The target was RfaP, the bacterial kinase that phosphorylates heptose I of the lipopolysaccharide core. Its binding site was a largely hydrophobic surface formed by a helix, a strand and the neighbouring loops.

Target sequence, which may cover only one domain: MIRKIASIARCLHERGINHRDFYICHFLIDLRAADARDGYEGMHLYLIDLHRVQMRKHTPERWIIKDIAGLFFSGMDIGLTRRDLFRFIKIYSGKPLRDALRDDQKFWNRVSHRAITLYKRHFHRPPSIA

Starting minibinder, 66 residues: EIVIKIYTDNGVYRLTRENGNVVLEDADGNRLSERSLDSDDDVFDISDFLSKVPGSHPSAVLEVDV

The two are predicted to dock like this:
Amino acid sequence: MIRKIASIARCLHERGINHRDFYICHFLIDLRAADARDGYEGMHLYLIDLHRVQMRKHTPERWIIKDIAGLFFSGMDIGLTRRDLFRFIKIYSGKPLRDALRDDQKFWNRVSHRAITLYKRHFHRPPSIA
Amino acid sequence: EIVIKIYTDNGVYRLTRENGNVVLEDADGNRLSERSLDSDDDVFDISDFLSKVPGSHPSAVLEVDV
């Protein structure tokens, strides 16, 4: 599941698309995928609530950070682990995890900071992952 | 490849991104609209394309295709 979510996020942002309500609850699983000939690997995820989607020539970094931070915020407290987070970073970046963390450190720090800020503002307490 | 599908009582419509263009198509592949994103200042909301889709549009969903 995390792999597909990260692939969707990368595909959106690489194509100049940002969602603006990019929360984990907006990813729906096609339950009929269990009937597919390829089984579990044929699972489809659908992204819904597209009413605020914007399209540009290039997705500005500020909007990329907002989307991913919203996703990370919505994933806090629902059992997502630090390993799930690193899996997202690896797949979203399209490169080995060590390279992503080294090369894109400022970007991921900004994402994490915003996600923690959103969580603290919403729940008035620090997230369990932080 | 990303496809935004717009489900209506008149059928399913597809909104895709191809290089510098955003393309709206019907189920048969006929182009209803095509918009060029030539400037970094250009911003299009999905609502700009929904007005060109016939029928009632109860939902829009995004699928990732390979």
């Amino acid at each position: 599941m995390i792999r597909k979510i990260a692939s969707i996020a990368r595909c959106l942002h690489e194509r100049g698309i940002n969602h603006r309500d990019f929360y984990i609850c907006h990813f729906l699983i096609d339950l009929r995928a269990a009937d597919a000939r390829d089984g579990y690997e044929g699972m489809h995820l659908y992204l819904i609530d597209l009413h605020r989607v914007q399209m540009r020539k290039h997705t500005p970094e500020r909007w990329i950070i907002k989307d991913i931070a919203g996703l990370f915020f919505s994933g806090m407290d629902i059992g997502l682990t630090r390993r799930d987070l690193f899996r997202f970073i690896k797949i979203y970046s399209g490169k080995p995890l060590r390279d992503a963390l080294r090369d894109d450190q400022k970007f991921w720090n900004r994402v994490s900071h915003r996600a923690i800020t959103l969580y603290k503002r919403h729940f008035h307490r620090p997230p369990s992952i932080a | 490849e990303i496809v935004i599908k717009i489900y209506t009582d008149n059928g399913v419509y597809r909104l895709t991104r191809e290089n510098g263009n955003v393309v709206l198509e019907d189920a048969d592949g006929n182009r209803l609209s095509e918009r060029s994103l030539d400037s970094d200042d250009d911003v299009f909301d999905i609502s700009d394309f929904l007005s060109k889709v016939p029928g009632s549009h109860p939902s829009a969903v995004l699928e990732v295709d390979v």

The target's helix contributed Ile8, Cys11, Leu12 and Arg15, with Ile17 just beyond it. Its strand carried Tyr46 and Leu47, and the following loop presented Leu50, Val53 and Met55 before the basic Arg56 and Lys57. All structures and effects on binding below were computed, so they are plausible estimates rather than measurements. Each variant mutated the baseline, meaning the best binder up to that point, and was compared with it.

## Variant 1: position 38

Asp38 to Tyr changed a binder loop residue that only grazed target Lys57. Computed binding stayed level, and the baseline was kept. The tyrosine also just brushed that lysine, so its ring probably had little surface to bury.

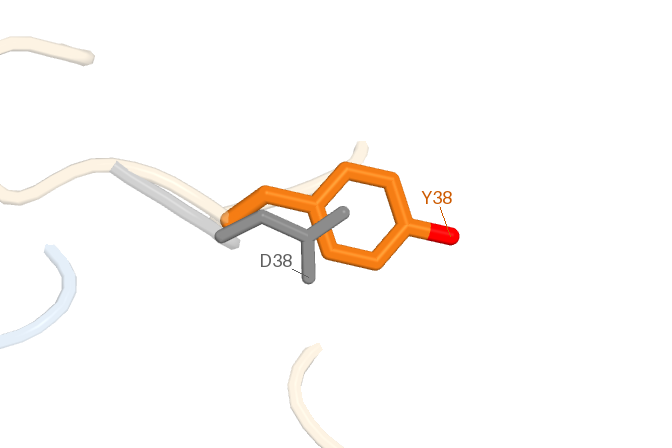
Asp38 to Tyr, with the old side chain in gray and the new in orange; target residues are blue in close-ups, but none was near enough to draw here. In every panel, a dashed line is a polar contact in that particular model; only those that persist from model to model count as bonds in the text.

## Variant 2: position 62

Leu62 to Met altered a residue in the binder's fifth strand that lay against target Leu12, Leu47 and Leu50 and shared a backbone hydrogen bond with Leu47. The mutation was predicted to be helpful and entered the baseline. Methionine kept the same partners and the bond. Its longer, more flexible side chain may have fitted this hydrophobic pocket better.

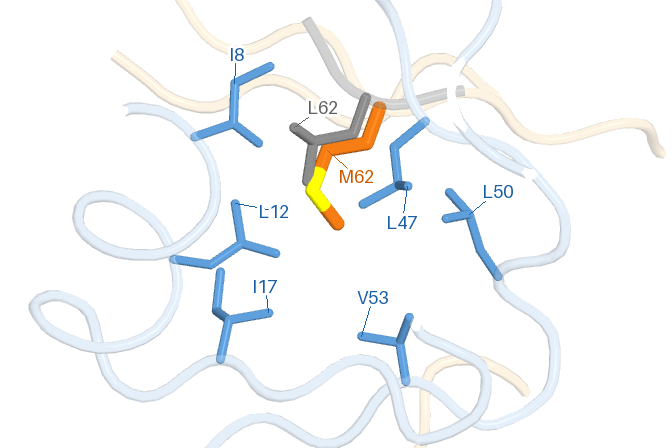
Leu62 to Met among target Ile8, Leu12, Ile17, Leu47, Leu50 and Val53.

## Variant 3: positions 37 and 39

Leu37 to Trp came with Ser39 to Thr. The leucine had rested on target Met55, Arg56 and Lys57, while the serine hardly reached Lys57. The pair was predicted to be harmless but no help, and was not kept. Tryptophan covered the same three residues and threonine made no lasting contact, suggesting that the extra bulk found little more to hold.

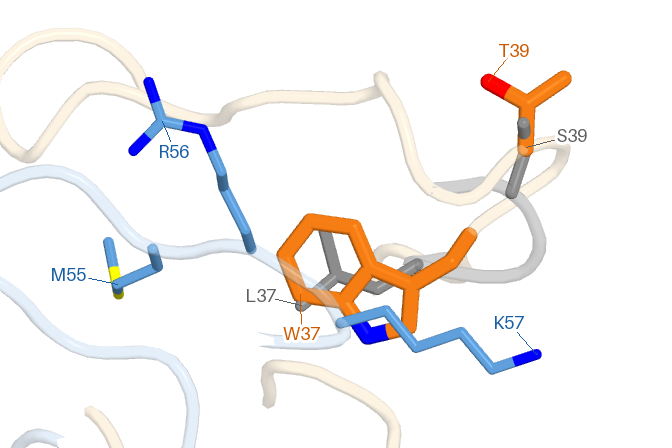
Leu37 to Trp and Ser39 to Thr, with target Met55, Arg56 and Lys57.

## Variant 4: positions 22, 60, 61 and 64

This variant combined Val22 to Tyr, Ala60 to Leu, Val61 to Asp and Val64 to Met. Val22 had touched target Met55, Ala60 target Leu50, Val61 target Tyr46, and Val64 target Ile8 and Cys11. Computed binding went down, so the baseline stood.

Tyr22 added target Ile17 and a hydrogen bond to the Arg15 backbone, Asp61 bonded to target His44, and Met64 traded target Ile8 for Ser7. However, the binder shifted, and its Ile2 and Ile4 lost hydrophobic contacts. The larger side chains may have unseated it, though none could be blamed alone.

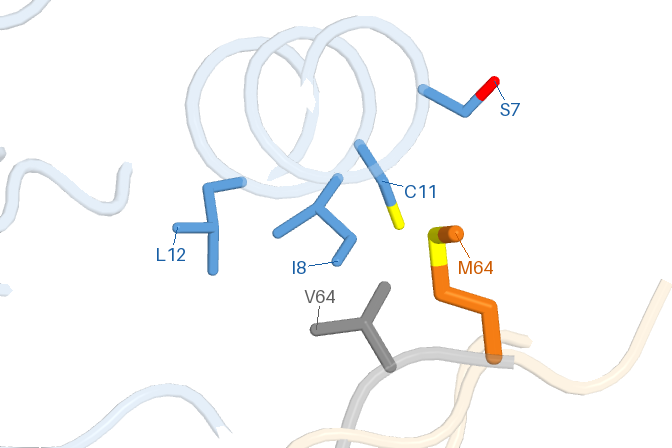
Val64 to Met beside target Ser7, Ile8, Cys11 and Leu12.

## Variant 5: positions 40, 43, 44 and 62

Asp40 to Tyr, Val43 to Tyr, Phe44 to Ser and Met62 to Val were made together. Asp40 had skimmed target Lys57 and His58, Val43 had touched target Gln54 and Arg56, Phe44 had a backbone bond with target Met55, and Met62 sat in the leucine pocket. The set was expected to reduce affinity sharply and was dropped.

Tyr40 settled against target His58 and Pro60, and the other three kept their partners. The short Val62 may have underfilled the pocket, but the contacts did not explain so large a loss.

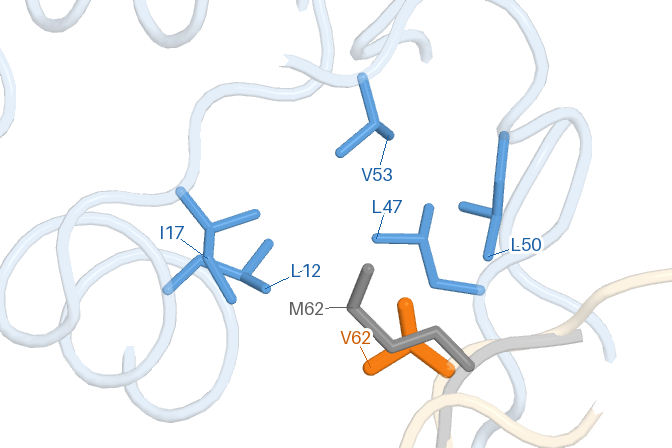
Met62 to Val among target Leu12, Ile17, Leu47, Leu50 and Val53.

## Variant 6: positions 44 and 63

Phe44 to Met and Glu63 to Asp changed the backbone partner of target Met55 and a residue lying on target Tyr46. Predicted affinity hardly moved, and neither was retained. Met44 kept the backbone bond and added packing against target Met55, while Asp63 held target Tyr46 and hydrogen-bonded to His44. These additions apparently brought no net benefit.

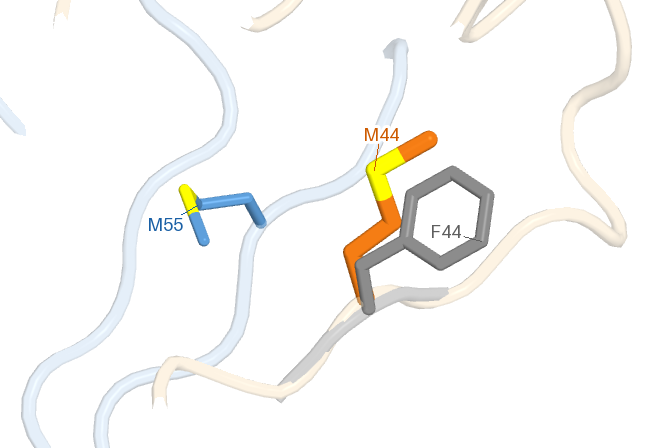
Phe44 to Met next to target Met55.

## Variant 7: positions 17 and 37

Arg17 to Met was paired with Leu37 to Phe. The arginine had hydrogen-bonded to the backbone of target Arg15, Arg56 and Lys57, and the leucine had covered target Met55, Arg56 and Lys57. Computed binding went up, and both mutations joined the baseline.

Met17 gave up the hydrogen bonds to lie against target Ile17, and Phe37 kept the leucine's partners. Hydrophobic packing may have been worth more than polar bonds that compete with water, although neither mutation was tested alone.

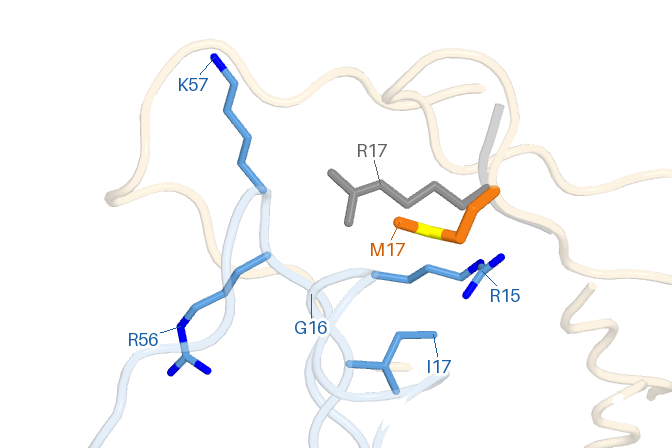
Arg17 to Met near target Arg15, Gly16, Ile17, Arg56 and Lys57.

## Variant 8: positions 43 and 66

Val43 to Leu and Val66 to Arg replaced one valine on target Gln54 and Arg56 and another on target Ser7, Ile8 and Cys11. Together they were expected to hurt, and were discarded. Leu43 kept its neighbours, but Arg66 had no stable contact and binder Val64 lost target Leu12. A looser hold on the target helix was one likely cause, and a poorer fit at position 43 another.

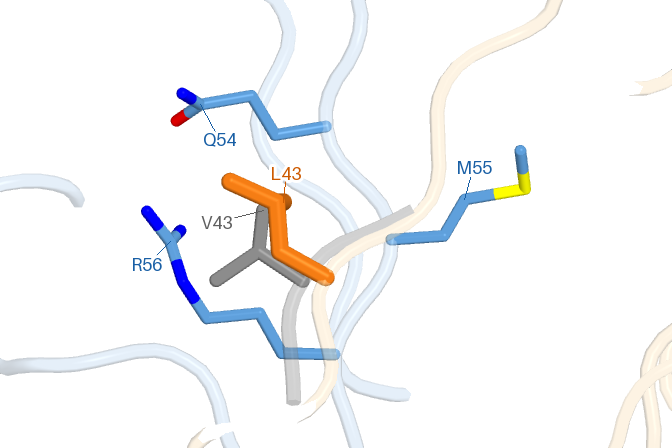
Val43 to Leu beside target Gln54, Met55 and Arg56.

## Variant 9: position 44

Phe44 to Gly removed the side chain from a residue whose backbone bonded to target Met55. This was predicted to be harmful and was not adopted. The bond survived, but binder Ile2 lost target Leu12 and Ile17, and binder Ile4 lost target Leu50. Despite new contacts elsewhere, glycine may have made the loop too flexible to seat the binder well.

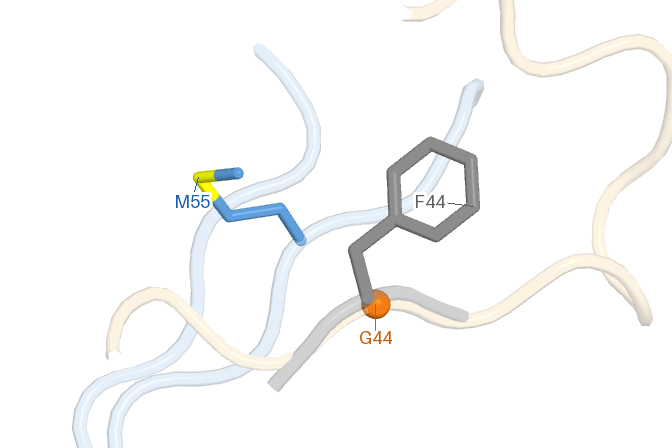
Phe44 to Gly next to target Met55.

## Variant 10: position 46

Ile46 to Leu altered a binder helix residue that touched target Leu50, His51 and Val53 and had a backbone bond with Val53. Computed binding was essentially unchanged, and the baseline stayed. Leucine lost target His51 but kept the bond and both hydrophobic partners, which probably mattered more.

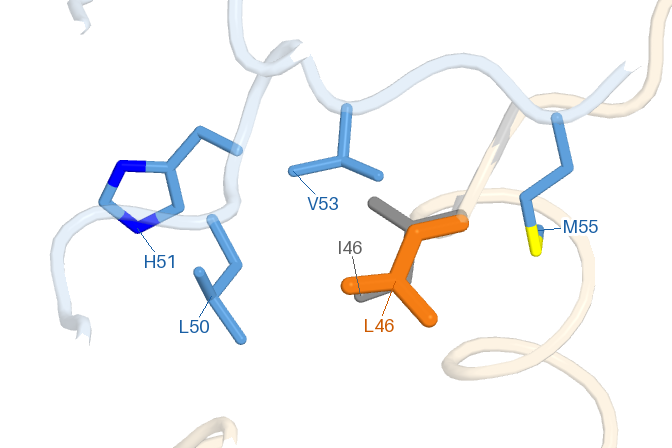
Ile46 to Leu with target Leu50, His51, Val53 and Met55.

## Variant 11: positions 2 and 44

Ile2 to Val accompanied Phe44 to Val. Ile2 had contacted target Cys11, Leu12, Arg15 and Ile17, and Phe44 the backbone of target Met55. The variant was expected neither to help nor to hurt, and was set aside. Val2 retained only target Leu12 and Ile17, and Val44 kept the backbone bond, so the smaller residues seemed to preserve the essentials.

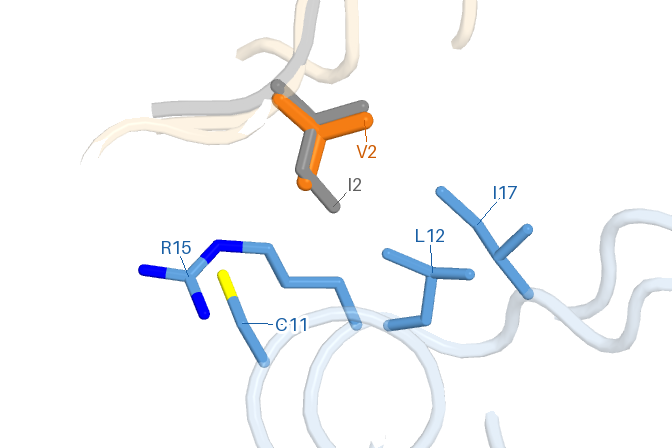
Ile2 to Val with target Cys11, Leu12, Arg15 and Ile17.

## Variant 12: positions 44, 60, 63 and 64

The mutations were Phe44 to Tyr, Ala60 to Leu, Glu63 to Arg and Val64 to Ala. On the target, the old residues had met the Met55 backbone, Leu50, Tyr46, and the patch of Ile8, Cys11 and Leu12, respectively. Computed binding went down steeply, and all four were rejected.

Ala64 left the helix for target Leu50 and a backbone bond with target Leu47, suggesting that the binder's strand had slipped. Leu60 lost contact, and Arg63 lay near the like-charged target Arg32. Both a lost hydrophobic anchor and repulsion may have contributed.

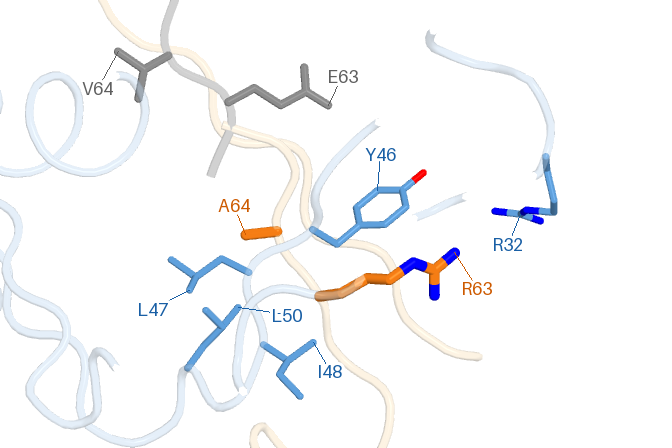
Val64 to Ala and Glu63 to Arg with target Arg32, Tyr46, Leu47, Ile48 and Leu50, the old binder superimposed on the new pose.

## Variant 13: positions 28, 38, 46 and 47

Asp28 to Gln, Asp38 to Gln, Ile46 to Leu and Ser47 to Arg were combined. Of the old residues, only Ile46 had steadily touched the target, at Leu50, His51 and Val53. The combination was expected to enhance affinity and became the baseline.

Leu46 exchanged target His51 for Met55, neither glutamine made a lasting contact, and Arg47 sat near target Arg20, a normally unfavourable pairing. Since Ile46 to Leu had been neutral alone, the contacts offered no clear explanation.

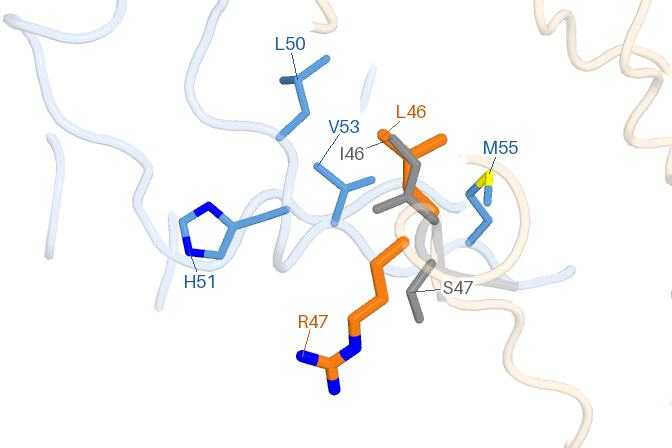
Ile46 to Leu and Ser47 to Arg, with target Leu50, His51, Val53 and Met55.

## Variant 14: position 43

Val43 to Phe enlarged the residue lying on target Gln54 and Arg56. It was predicted to be harmful, so valine stayed. The ring kept both partners, but neighbouring binder Phe44 lost its packing against target Met55. Extra bulk probably disturbed this loop, consistent with the earlier variants carrying tyrosine or leucine here.

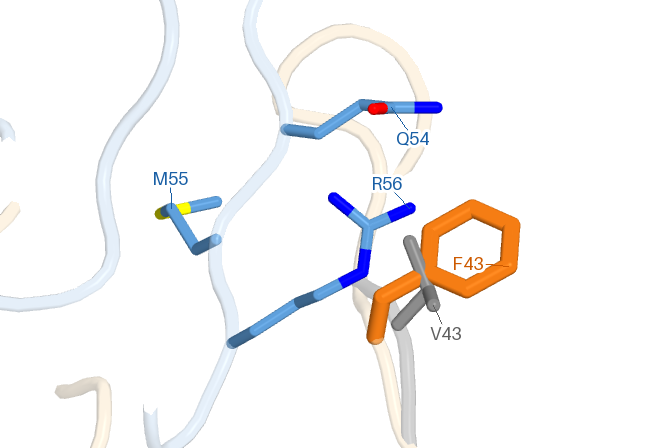
Val43 to Phe beside target Gln54, Met55 and Arg56.

## Variant 15: positions 15, 37, 47 and 60

This variant carried Leu15 to Met, Phe37 to Leu, Arg47 to Gln and Ala60 to Pro. Phe37 had covered target Met55, Arg56 and Lys57, and Arg47 had neighboured target Arg20. Leu15 had only brushed target Met55, as Ala60 had target Ile48 and Leu50. Computed binding fell, leaving the baseline in place.

Met15, Gln47 and Pro60 touched target Met55, His51 and Leu50, respectively. However, binder Leu37 and Phe49 came away from target Met55, and binder Ile2 from target Leu12 and Ile17. Those losses may have outweighed the gains.

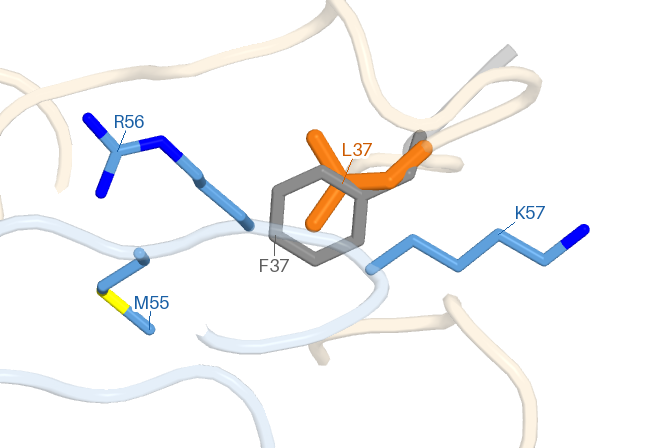
Phe37 to Leu with target Met55, Arg56 and Lys57.

## Variant 16: positions 5 and 61

Lys5 to Gln came with Val61 to Ile. The lysine had no regular target partner, and the valine only skimmed target Leu47, Ile48 and Leu50. The pair was expected to reduce affinity and was not kept. Ile61 rested on target Tyr46 and Ile48, while binder Ile2 lost target Leu12 and Ile17, and binder Phe44 its packing with target Met55. Closer contact along the strand may have tilted the binder away from those patches.

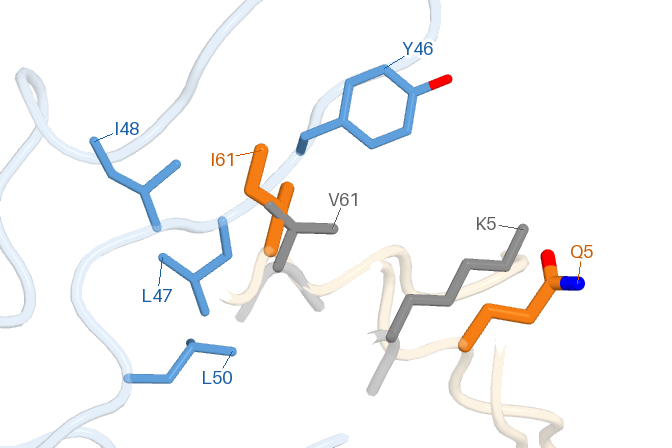
Val61 to Ile and Lys5 to Gln, with target Tyr46, Leu47, Ile48 and Leu50.

## Variant 17: positions 44 and 62

Phe44 to Tyr and Met62 to Trp changed a partner of target Met55 and the occupant of the pocket lined by target Leu12, Leu47 and Leu50. They were predicted to be very harmful and were dropped.

Trp62 additionally reached target Ile17 and Val53, while binder Ile2 lost target Leu12 and Ile17. Tyr44 kept only its backbone bond. The indole may have crowded Ile2 out, although the tyrosine could have shared the blame.

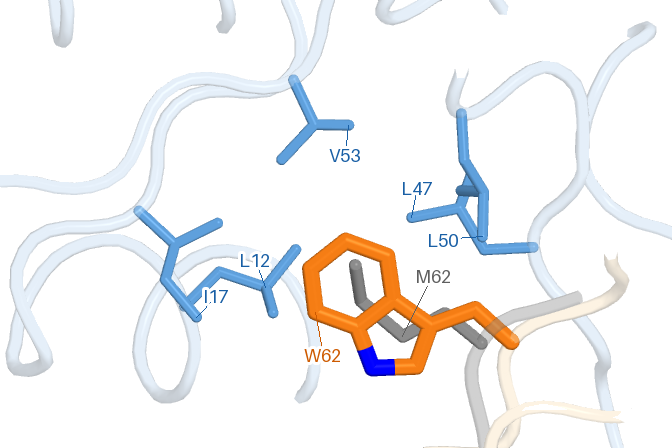
Met62 to Trp among target Leu12, Ile17, Leu47, Leu50 and Val53.

## Variant 18: position 2

Ile2 to Leu moved the branch point of a side chain touching target Cys11, Leu12, Arg15 and Ile17. Computed binding went down, and isoleucine was retained. Leucine held only target Cys11 and Arg15, whereas valine in the neutral variant 11 had held Leu12 and Ile17. A branch close to the backbone therefore seemed to help reach the more valuable pair.

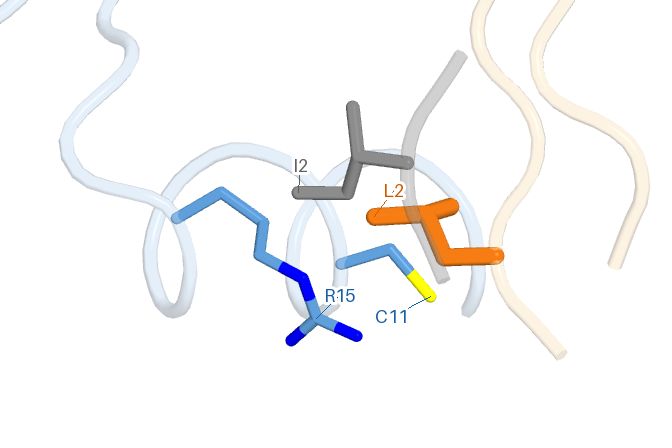
Ile2 to Leu with target Cys11 and Arg15, the old binder superimposed on the new pose.

## Variant 19: positions 17, 39, 46 and 64

Met17 to Val, Ser39 to Ile, Leu46 to Ala and Val64 to Ile were made together. Met17 had touched target Ile17, and Ser39 had grazed target Lys57. Leu46 had covered target Leu50, Val53 and Met55, and Val64 target Ile8, Cys11 and Leu12. The set was expected to hurt and was not carried forward.

Val17 added target Met55 and Ile39 made no stable contact. Ala46 kept only target Val53, and Ile64 lost target Leu12. Thinner hydrophobic packing was a plausible cause, though no mutation was isolated.

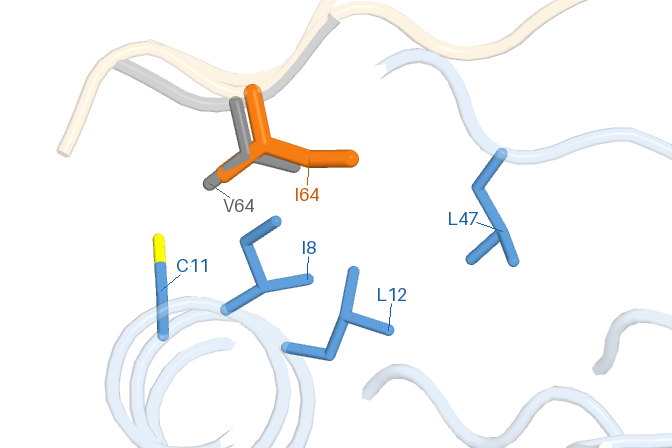
Val64 to Ile beside target Ile8, Cys11, Leu12 and Leu47.

## The resulting design

The best design overall was variant 13: EIVIKIYTDNGVYRLTMENGNVVLEDAQGNRLSERSFQSDDDVFDLRDFLSKVPGSHPSAVMEVDV

It carried Arg17 to Met, Asp28 to Gln, Leu37 to Phe, Asp38 to Gln, Ile46 to Leu, Ser47 to Arg and Leu62 to Met. Its computed binding was far better than that of the starting design, and its interface was predicted with confidence.

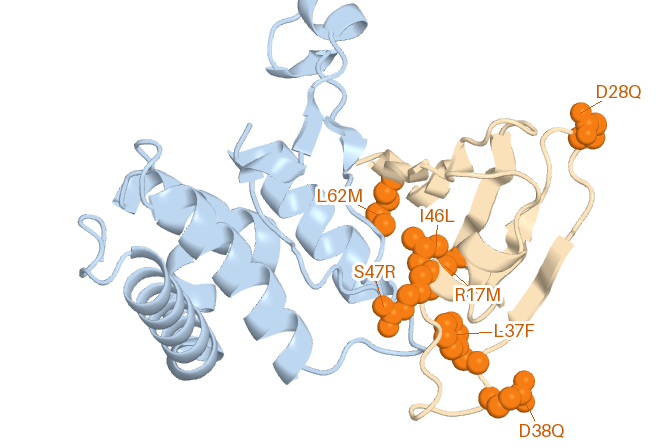
The final complex, with the target in pale blue, the binder in pale orange and the side chains that differ from the start as orange spheres.

The predictions favoured hydrophobic side chains of closely matched size, arranged around backbone hydrogen bonds from binder positions 44, 46 and 62 to target Met55, Val53 and Leu47. Methionine at 62, in the target's leucine pocket, was the only gain traced to a single mutation. Against the target helix and Ile17, they favoured isoleucine or valine at binder position 2 and valine at 64 and 66. Along the target loop, they favoured valine at 43, leucine or isoleucine at 46, and phenylalanine, methionine or valine at 44. Binder Met17 and Phe37 were favoured as a pair.

The predictions argued against leucine at 2, a bulky residue at 43 and glycine at 44. Valine or tryptophan at 62, serine or tyrosine at 44, alanine at 46 or 64, and arginine at 63 or 66 were also suspect, though seen only in combinations. The most frequent warning sign was binder Ile2 losing target Leu12 and Ile17, which accompanied weaker computed binding even when new contacts formed elsewhere.